Editing a nanobody against a Flavobacteriaceae receiver domain protein

The target is the cyclic-phosphate processing Receiver domain-containing protein from Flavobacteriaceae, possibly just one domain of it.

Target sequence: MKKLFLDDVRTIDMIYDKSMESEFDIVRTFDEFVAYINKNGLPNYISFDNDLGLGEDGKIAPDGLAAAKWLVYESGLDLKDLEFYVHSANPVAAEQIKGLLTNYIKHLKATE

Starting nanobody, numbered sequentially along the chain: EVQLVESGGGLVQAGGSLRLSCAASGRLSSTHSMGWFRQAPGKERTFVARILFFGGITYYADSVKGRFTISRDNAKNTVYLQMNSLKPEDTAIYYCAAGRPSSNEKYYKYWGQGTQVTVSS

Modelled complex:
Amino acid sequence: MKKLFLDDVRTIDMIYDKSMESEFDIVRTFDEFVAYINKNGLPNYISFDNDLGLGEDGKIAPDGLAAAKWLVYESGLDLKDLEFYVHSANPVAAEQIKGLLTNYIKHLKATE
Amino acid sequence: EVQLVESGGGLVQAGGSLRLSCAASGRLSSTHSMGWFRQAPGKERTFVARILFFGGITYYADSVKGRFTISRDNAKNTVYLQMNSLKPEDTAIYYCAAGRPSSNEKYYKYWGQGTQVTVSS
Repeated sequence: MKKLFLDDVRTIDMIYDKSMESEFDIVRTFDEFVAYINKNGLPNYISFDNDLGLGEDGKIAPDGLAAAKWLVYESGLDLKDLEFYVHSANPVAAEQIKGLLTNYIKHLKATE
Repeated sequence: EVQLVESGGGLVQAGGSLRLSCAASGRLSSTHSMGWFRQAPGKERTFVARILFFGGITYYADSVKGRFTISRDNAKNTVYLQMNSLKPEDTAIYYCAAGRPSSNEKYYKYWGQGTQVTVSS
């Protein structure tokens, strides 16, 4: 099972050891993130950026927080064993993504 | 095993209101969302509304947004659907479902038997 890297511009070696490049697939947009997971299932590990740039309409594209929200609120997937990292330099967005996923996974484990 | 029992269905005139209830019993440990789906005669079952146990967040199909309200009484494991401004197009069997967070019915493992709602013009 490949790890998943969500980032509109960066490559794996900018965030991780170059030896890990073959362990990841890369998606560049929210829509690609959703399509990848719908096709391949939930990766064991996801690395999130937040800022994913502009959409085709010139407006701010759905971001990494939107991707995390989709996982929690719509995907129907069991996230209990998901590992993740937020590689965004934006500390507010990073805490929002981390907080949402950490709290939801805690909720899943507590209801066992 | 989770058991779901719907109640509150019936006949109502267009513009009227009904309130559906869904009482859940049994082990809810794998259940993180409860909601309502509906099936008109000869049609596929479609999503109506759902509420997540995590944070109590609600979601609605576009066709019912602003008219229907889903709510949950955690103490009684009961979910309600308040249906206002009813239209003949709302006529269907309404099913309560419990499962994981999604509008897609495939993620709902447990289903009630359904309750008929008929809206006359």

All structures and binding outcomes here were computed rather than measured.

Trial 1 made the edits L52S + S102P + Y107L, and the target was predicted to be bound far worse than by the starting design. In CDR2, L52 had rested against target Y73. In CDR3, S102 had hydrogen bonded to the backbone of target E74, and Y107 had covered target S75 and G76. The variant could not be placed reliably, so its contacts were unknown. Losing a hydroxyl and shrinking hydrophobic side chains could each have hurt, but the effects could not be separated.

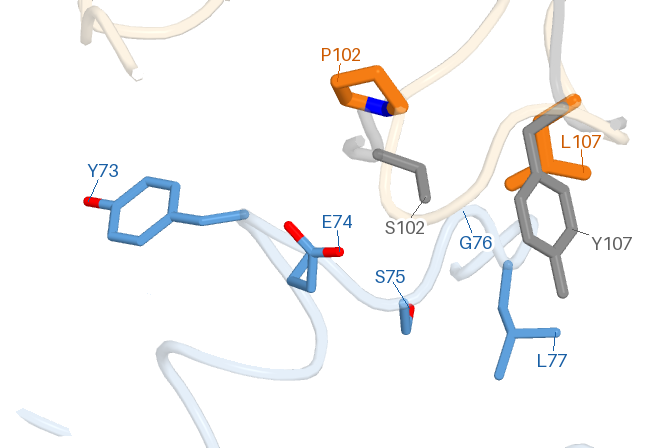
S102P and Y107L, overlaid on the earlier pose near target Y73 to L77, with old side chains gray, new ones orange and target residues blue. Dashes in these pictures mark polar contacts in a single prediction; the text follows the consensus of the predictions, so the two can differ.

Trial 2, F54A + R100N + S103M, gave a far worse predicted binder, again without a dependable pose. The CDR2 ring of F54 had lain against target V72, N103, Y104 and H107, a surface alanine is too small to cover. In CDR3, R100 had reached target G76 and D78, and S103 had bonded through its backbone to target E74. The missing ring was an obvious suspect, though untested by itself.

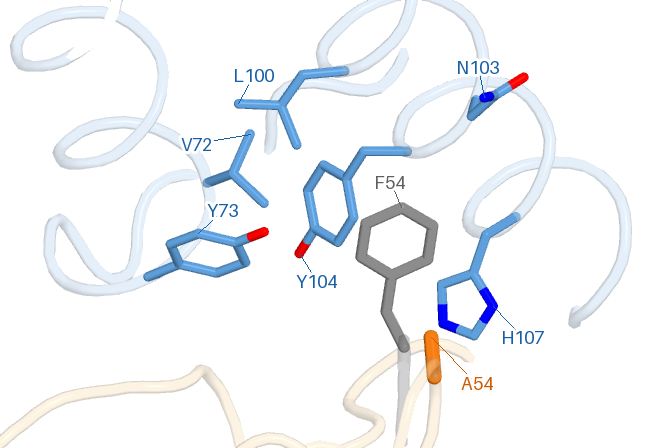
F54A, overlaid on the earlier pose near target V72, N103, Y104 and H107.

In trial 3, the R100K variant's predicted binding underperformed the running best, still the starting design. Arginine had hydrogen bonded to the backbone of target G76 and leaned on G76 and D78. Lysine kept only the contact with G76, which suggested that positive charge alone could not replace arginine's reach and bonding geometry.

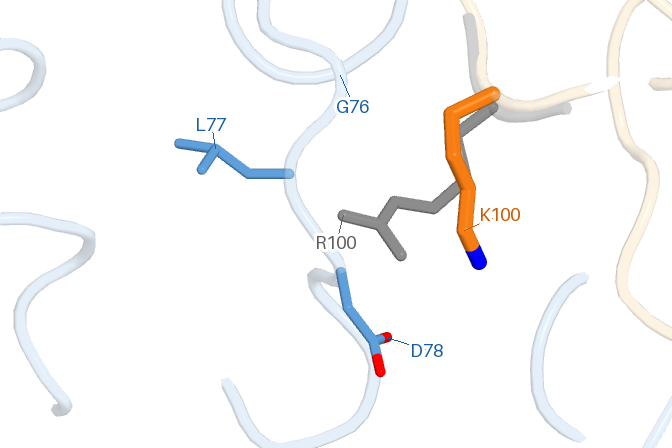
R100K beside target G76, L77 and D78.

Trial 4 introduced R100L, and the binder was predicted to bind the target less readily. Like lysine, leucine touched target G76 but gave up D78 and the hydrogen bond, which its hydrocarbon side chain cannot make. The shared losses probably explained both results.

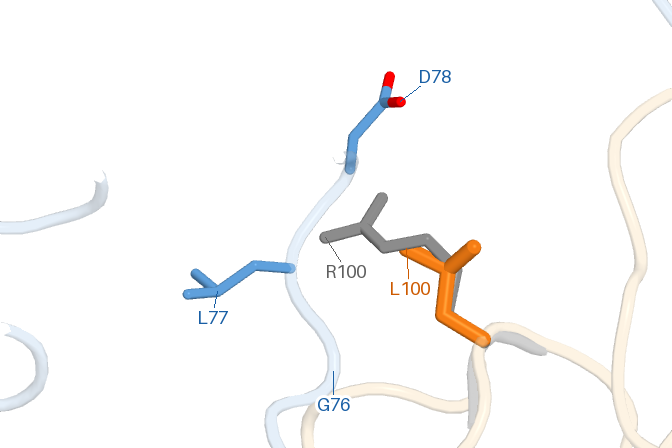
R100L beside target G76, L77 and D78.

With F54P in trial 5, predicted binding went down sharply, and no trustworthy pose emerged. This edit stood alone, so it showed that the design was sensitive at binder position 54. Proline removed the aromatic surface that had spanned target V72, N103, Y104 and H107, and it may also have distorted CDR2.

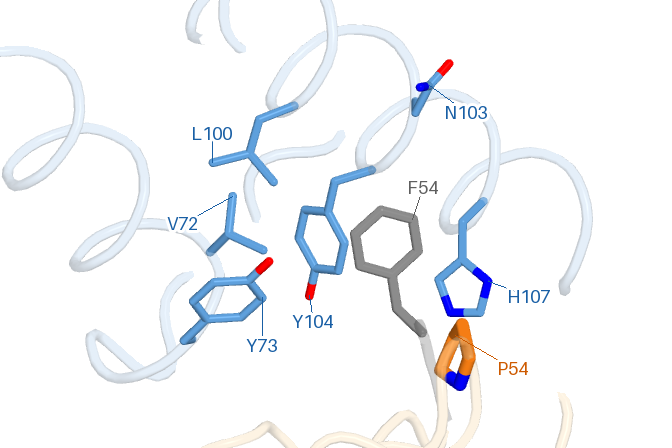
F54P, overlaid on the earlier pose near target V72, N103, Y104 and H107.

Following R50H in trial 6, the target was expected to be bound far worse than by the running best. R50, at the start of CDR2, had hydrogen bonded to the backbone of target Y73 and formed a salt bridge with target E74. Histidine, shorter and mostly neutral, kept the hydrogen bond but lost the bridge. Binder F54 also came away from target V72, and binder Y59 from target Y73, so the charge pair may have helped seat the whole loop.

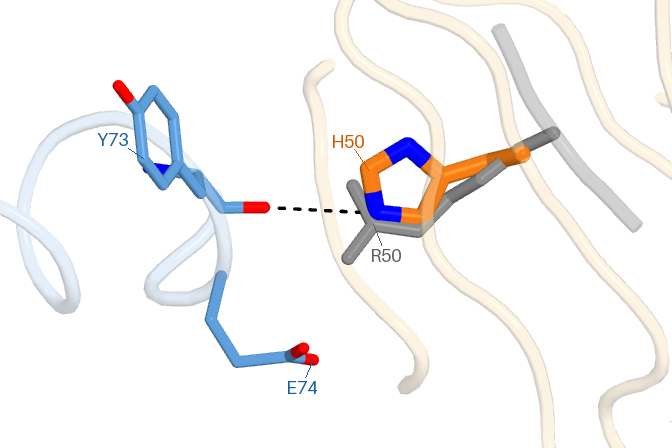
R50H beside target Y73 and E74.

Trial 7, T31A + G55D + R100L, gave a better predicted binder and became the running best. Position 31 in CDR1 had no lasting target contact before or after. In CDR2, D55 made a hydrogen bond to target Y73 where glycine had made no steady contact, and a carboxylate is a natural partner for a tyrosine hydroxyl. Binder L100 touched target G76 and D78, without arginine's hydrogen bond, and binder H32 gained contact with target H107. Since R100L had hurt alone, the gain probably came from the other edits or the combination.

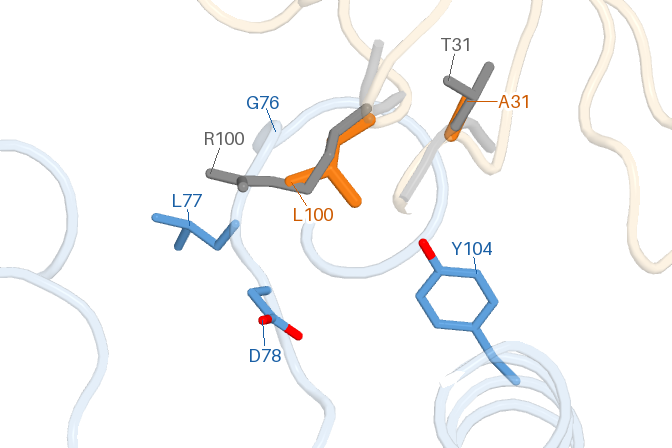
R100L and T31A with target G76, L77, D78 and Y104.

In trial 8, the L52V + D55Q + S102T variant's predicted binding fell far short of the running best, and its placement was uncertain. Binder L52 and D55 had both engaged target Y73, while S102 had bonded to the backbone of target E74. Valine shortened the reach, glutamine removed a charge and threonine added a branch near the target backbone. Any of these modest changes could have been responsible.

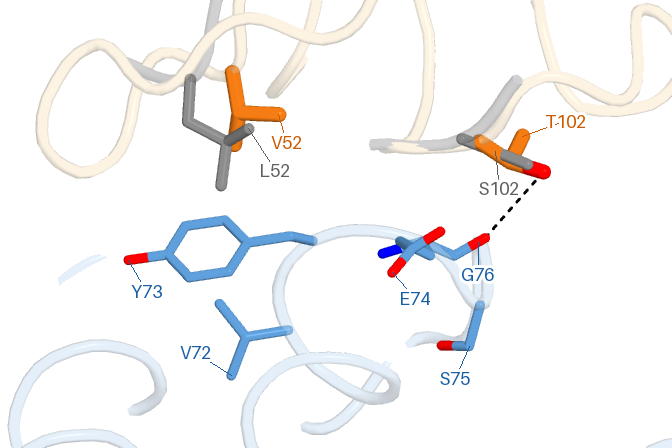
S102T and L52V with target V72 to G76.

Trial 9 brought L52I + I57S + T58I, all in CDR2, and the binder was predicted to bind more readily, making it the running best. I52 and S57 both stayed against target Y73, and position 58 remained without steady contact. Binder D55 now nestled against Y73 as well as bonding to it, while binder H32 lost its close packing with target H107. The loop may have fitted the tyrosine better, though no edit could be credited individually.

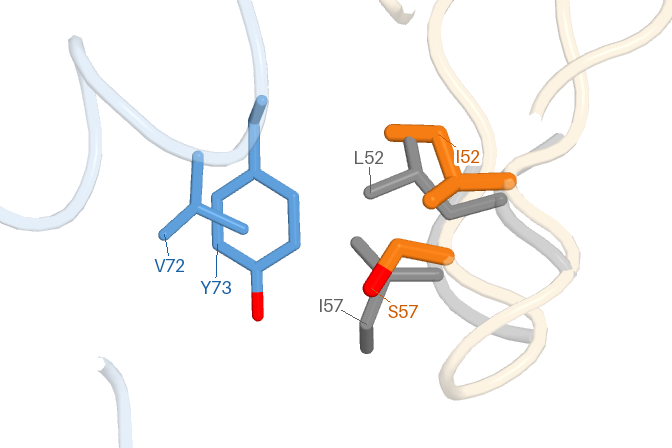
L52I and I57S with target V72 and Y73.

With H32Y + I52F + S103R in trial 10, predicted binding went down. In CDR1, H32 had hydrogen bonded to target H107 and touched target L108. Y32 did neither, although the backbone of binder S30 bonded to H107. F52 spread from target Y73 to V72 and Y104, but binder D55 and S57 no longer lay snugly against Y73. R103 kept the backbone bond to target E74 and replaced serine's side-chain bond with a salt bridge, while binder R50 lost its own bridge to E74. The larger residues seemed to displace existing interactions as they made new ones.

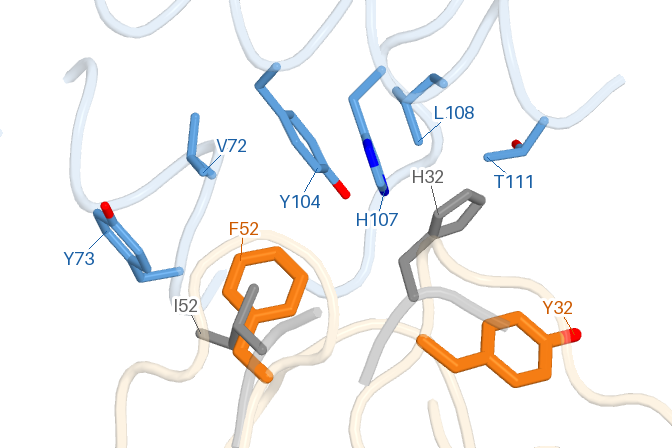
I52F and H32Y with target V72, Y73, Y104, H107, L108 and T111.

Following S102W in trial 11, the target was predicted to be bound far worse than by the running best, with no reliable arrangement of the two proteins. Serine's small hydroxyl had reached the backbone of target E74. A bulky indole probably could neither fit there nor reproduce that bond.

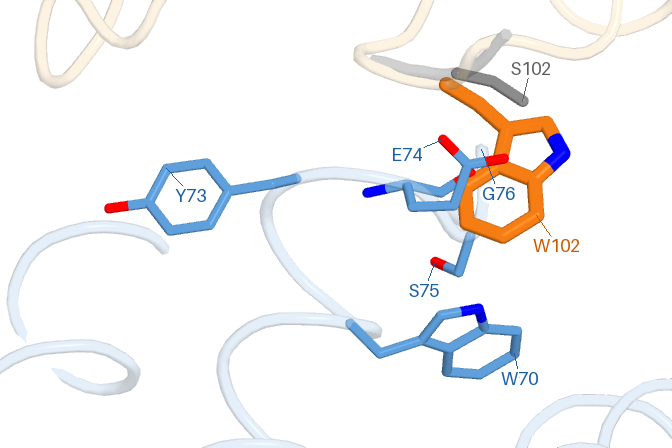
S102W, overlaid on the earlier pose near target W70 and Y73 to G76.

Trial 12, P101F, gave a far worse predicted binder whose pose was also unresolved. This CDR3 proline had sat against target Y73 and made a backbone-to-backbone hydrogen bond with target G76. Phenylalanine is larger and leaves the backbone freer, so crowding or a loss of loop shape could have explained the drop.

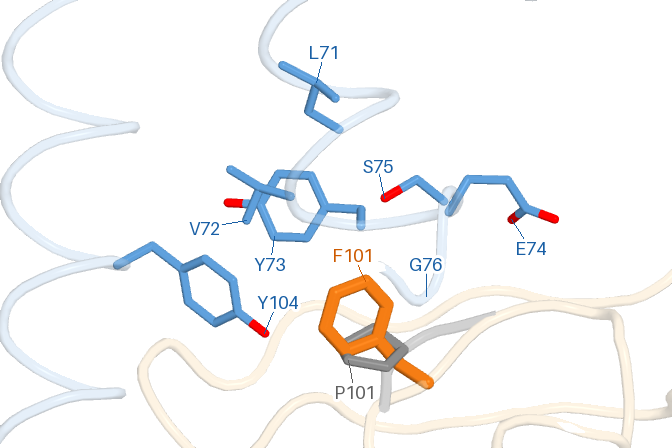
P101F with target L71 to G76 and Y104.

In trial 13, the L28I variant's predicted binding roughly matched the running best, and the edit was not kept. Neither isomer at this CDR1 position held on to the target. Neighboring binder S29 picked up a contact with target T111, to no evident benefit.

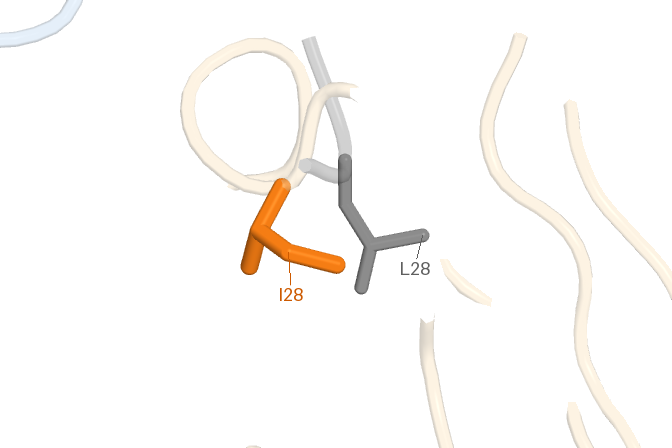
L28I, with no target residue near enough to draw.

Trial 14 applied H32Y alone, and the binder was predicted to bind more readily, so it became the running best. Tyrosine gave up histidine's contacts with target H107 and L108 and made no steady ones itself. However, binder S30 now lay against H107 and hydrogen bonded to it, and the backbone of binder A31 bonded to target Y104. The benefit appeared to be indirect, through a repositioned CDR1. It also pointed to I52F, S103R or their combination with H32Y as the trouble in trial 10.

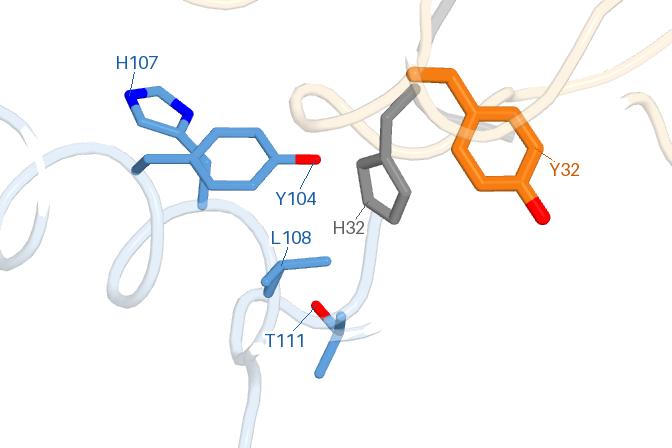
H32Y with target Y104, H107, L108 and T111.

With A31L in trial 15, predicted binding went down. Besides its backbone bond to target Y104, alanine had been tucked against target Y104, H107 and L108. Leucine kept none of this. Binder S30 also lost target H107 and binder F54 lost target V72, although binder Y32 gained target L108. The larger side chain probably pushed CDR1 off the helix.

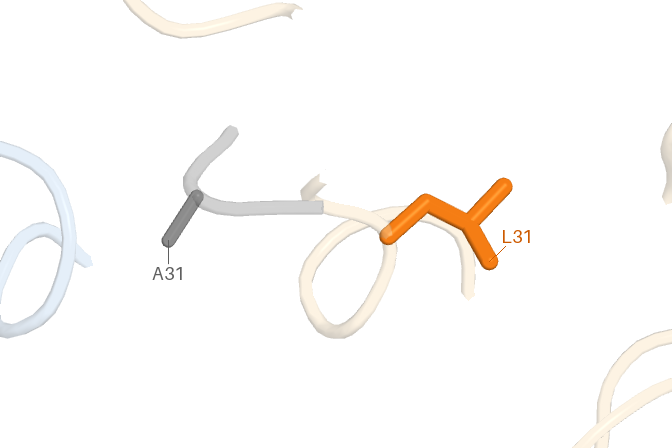
A31L, with the old binder overlaid on the new pose and no target residue near enough to draw.

Following D55K in trial 16, the target was expected to be bound far worse than by the running best, and the variant found no convincing pose. Aspartate had both touched and hydrogen bonded to target Y73. Lysine is longer, oppositely charged and unable to accept that bond. The result supported a role for D55, without separating charge from shape.

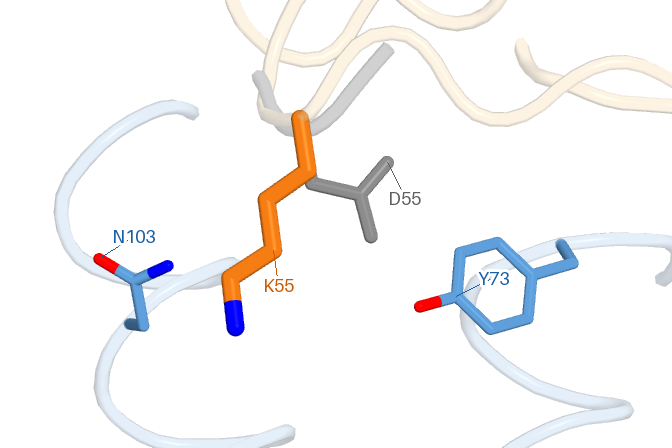
D55K, overlaid on the earlier pose near target Y73 and N103.

Trial 17, L100A + N104Y + Y107N, all in CDR3, gave a far worse predicted binder. A100 lost target D78 and N107 lost target S75, leaving each with only target G76. Binder position 104 merely grazed target E74, whether asparagine or tyrosine. In CDR1, Y32 gained target L108, but S30 lost target H107 and A31 lost its bond to target Y104. Thinner coverage of the target loop may have shifted the whole binder, though the edits were not isolated.

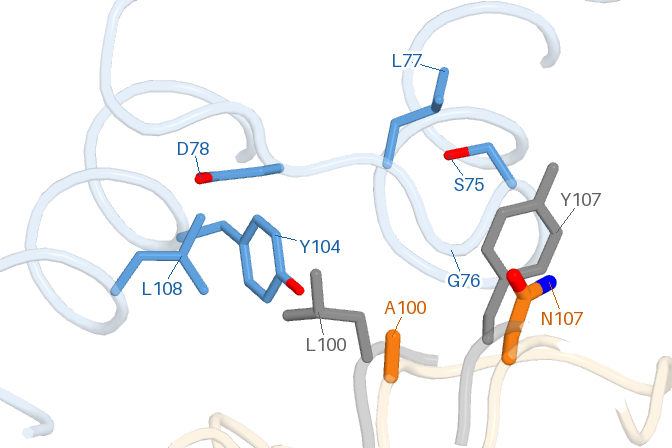
L100A and Y107N with target S75 to D78, Y104 and L108.

The best design overall came from trial 14 and carried T31A + H32Y + L52I + G55D + I57S + T58I + R100L. It was predicted to bind far better than the start, with a confidently modelled interface.

Final sequence: EVQLVESGGGLVQAGGSLRLSCAASGRLSSAYSMGWFRQAPGKERTFVARIIFFDGSIYYADSVKGRFTISRDNAKNTVYLQMNSLKPEDTAIYYCAAGLPSSNEKYYKYWGQGTQVTVSS

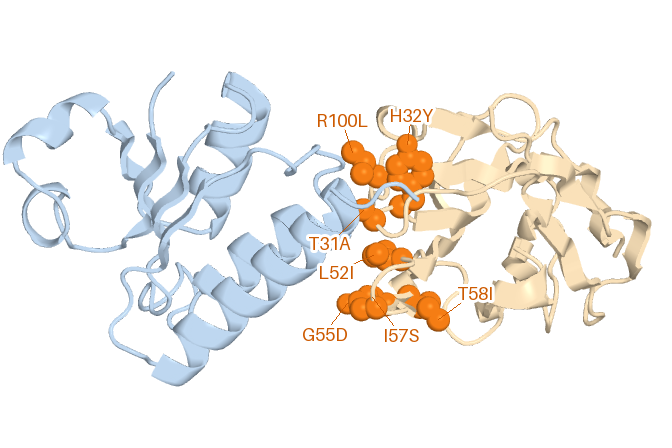
The whole final complex, with the target pale blue, the binder pale orange and side chains that differ from the start as orange spheres.

For this target, the predictions favored surrounding its Y73 with binder I52, F54, D55, S57, Y59 and P101. That meant an aromatic ring at 54 that also reached target V72, N103, Y104 and H107, a short hydrogen bond acceptor at 55, a medium aliphatic residue at 52 and proline at 101. Target E74 was best served by the binder's R50 salt bridge and small hydroxyl side chains at 102 and 103. Along the target loop from S75 to D78, the favored designs kept binder Y107 and a side chain at 100 that reached D78. At the target helix bearing Y104, H107 and L108, they favored binder S30 and a small A31, apparently helped into place by Y32.

The predictions argued against bulk at binder positions 31, 101 and 102, proline at 54, lysine at 55 and losing the arginine at 50. Shrinking 100 and 107 or enlarging 52 and 103 also looked unfavorable, though that evidence came from combined edits.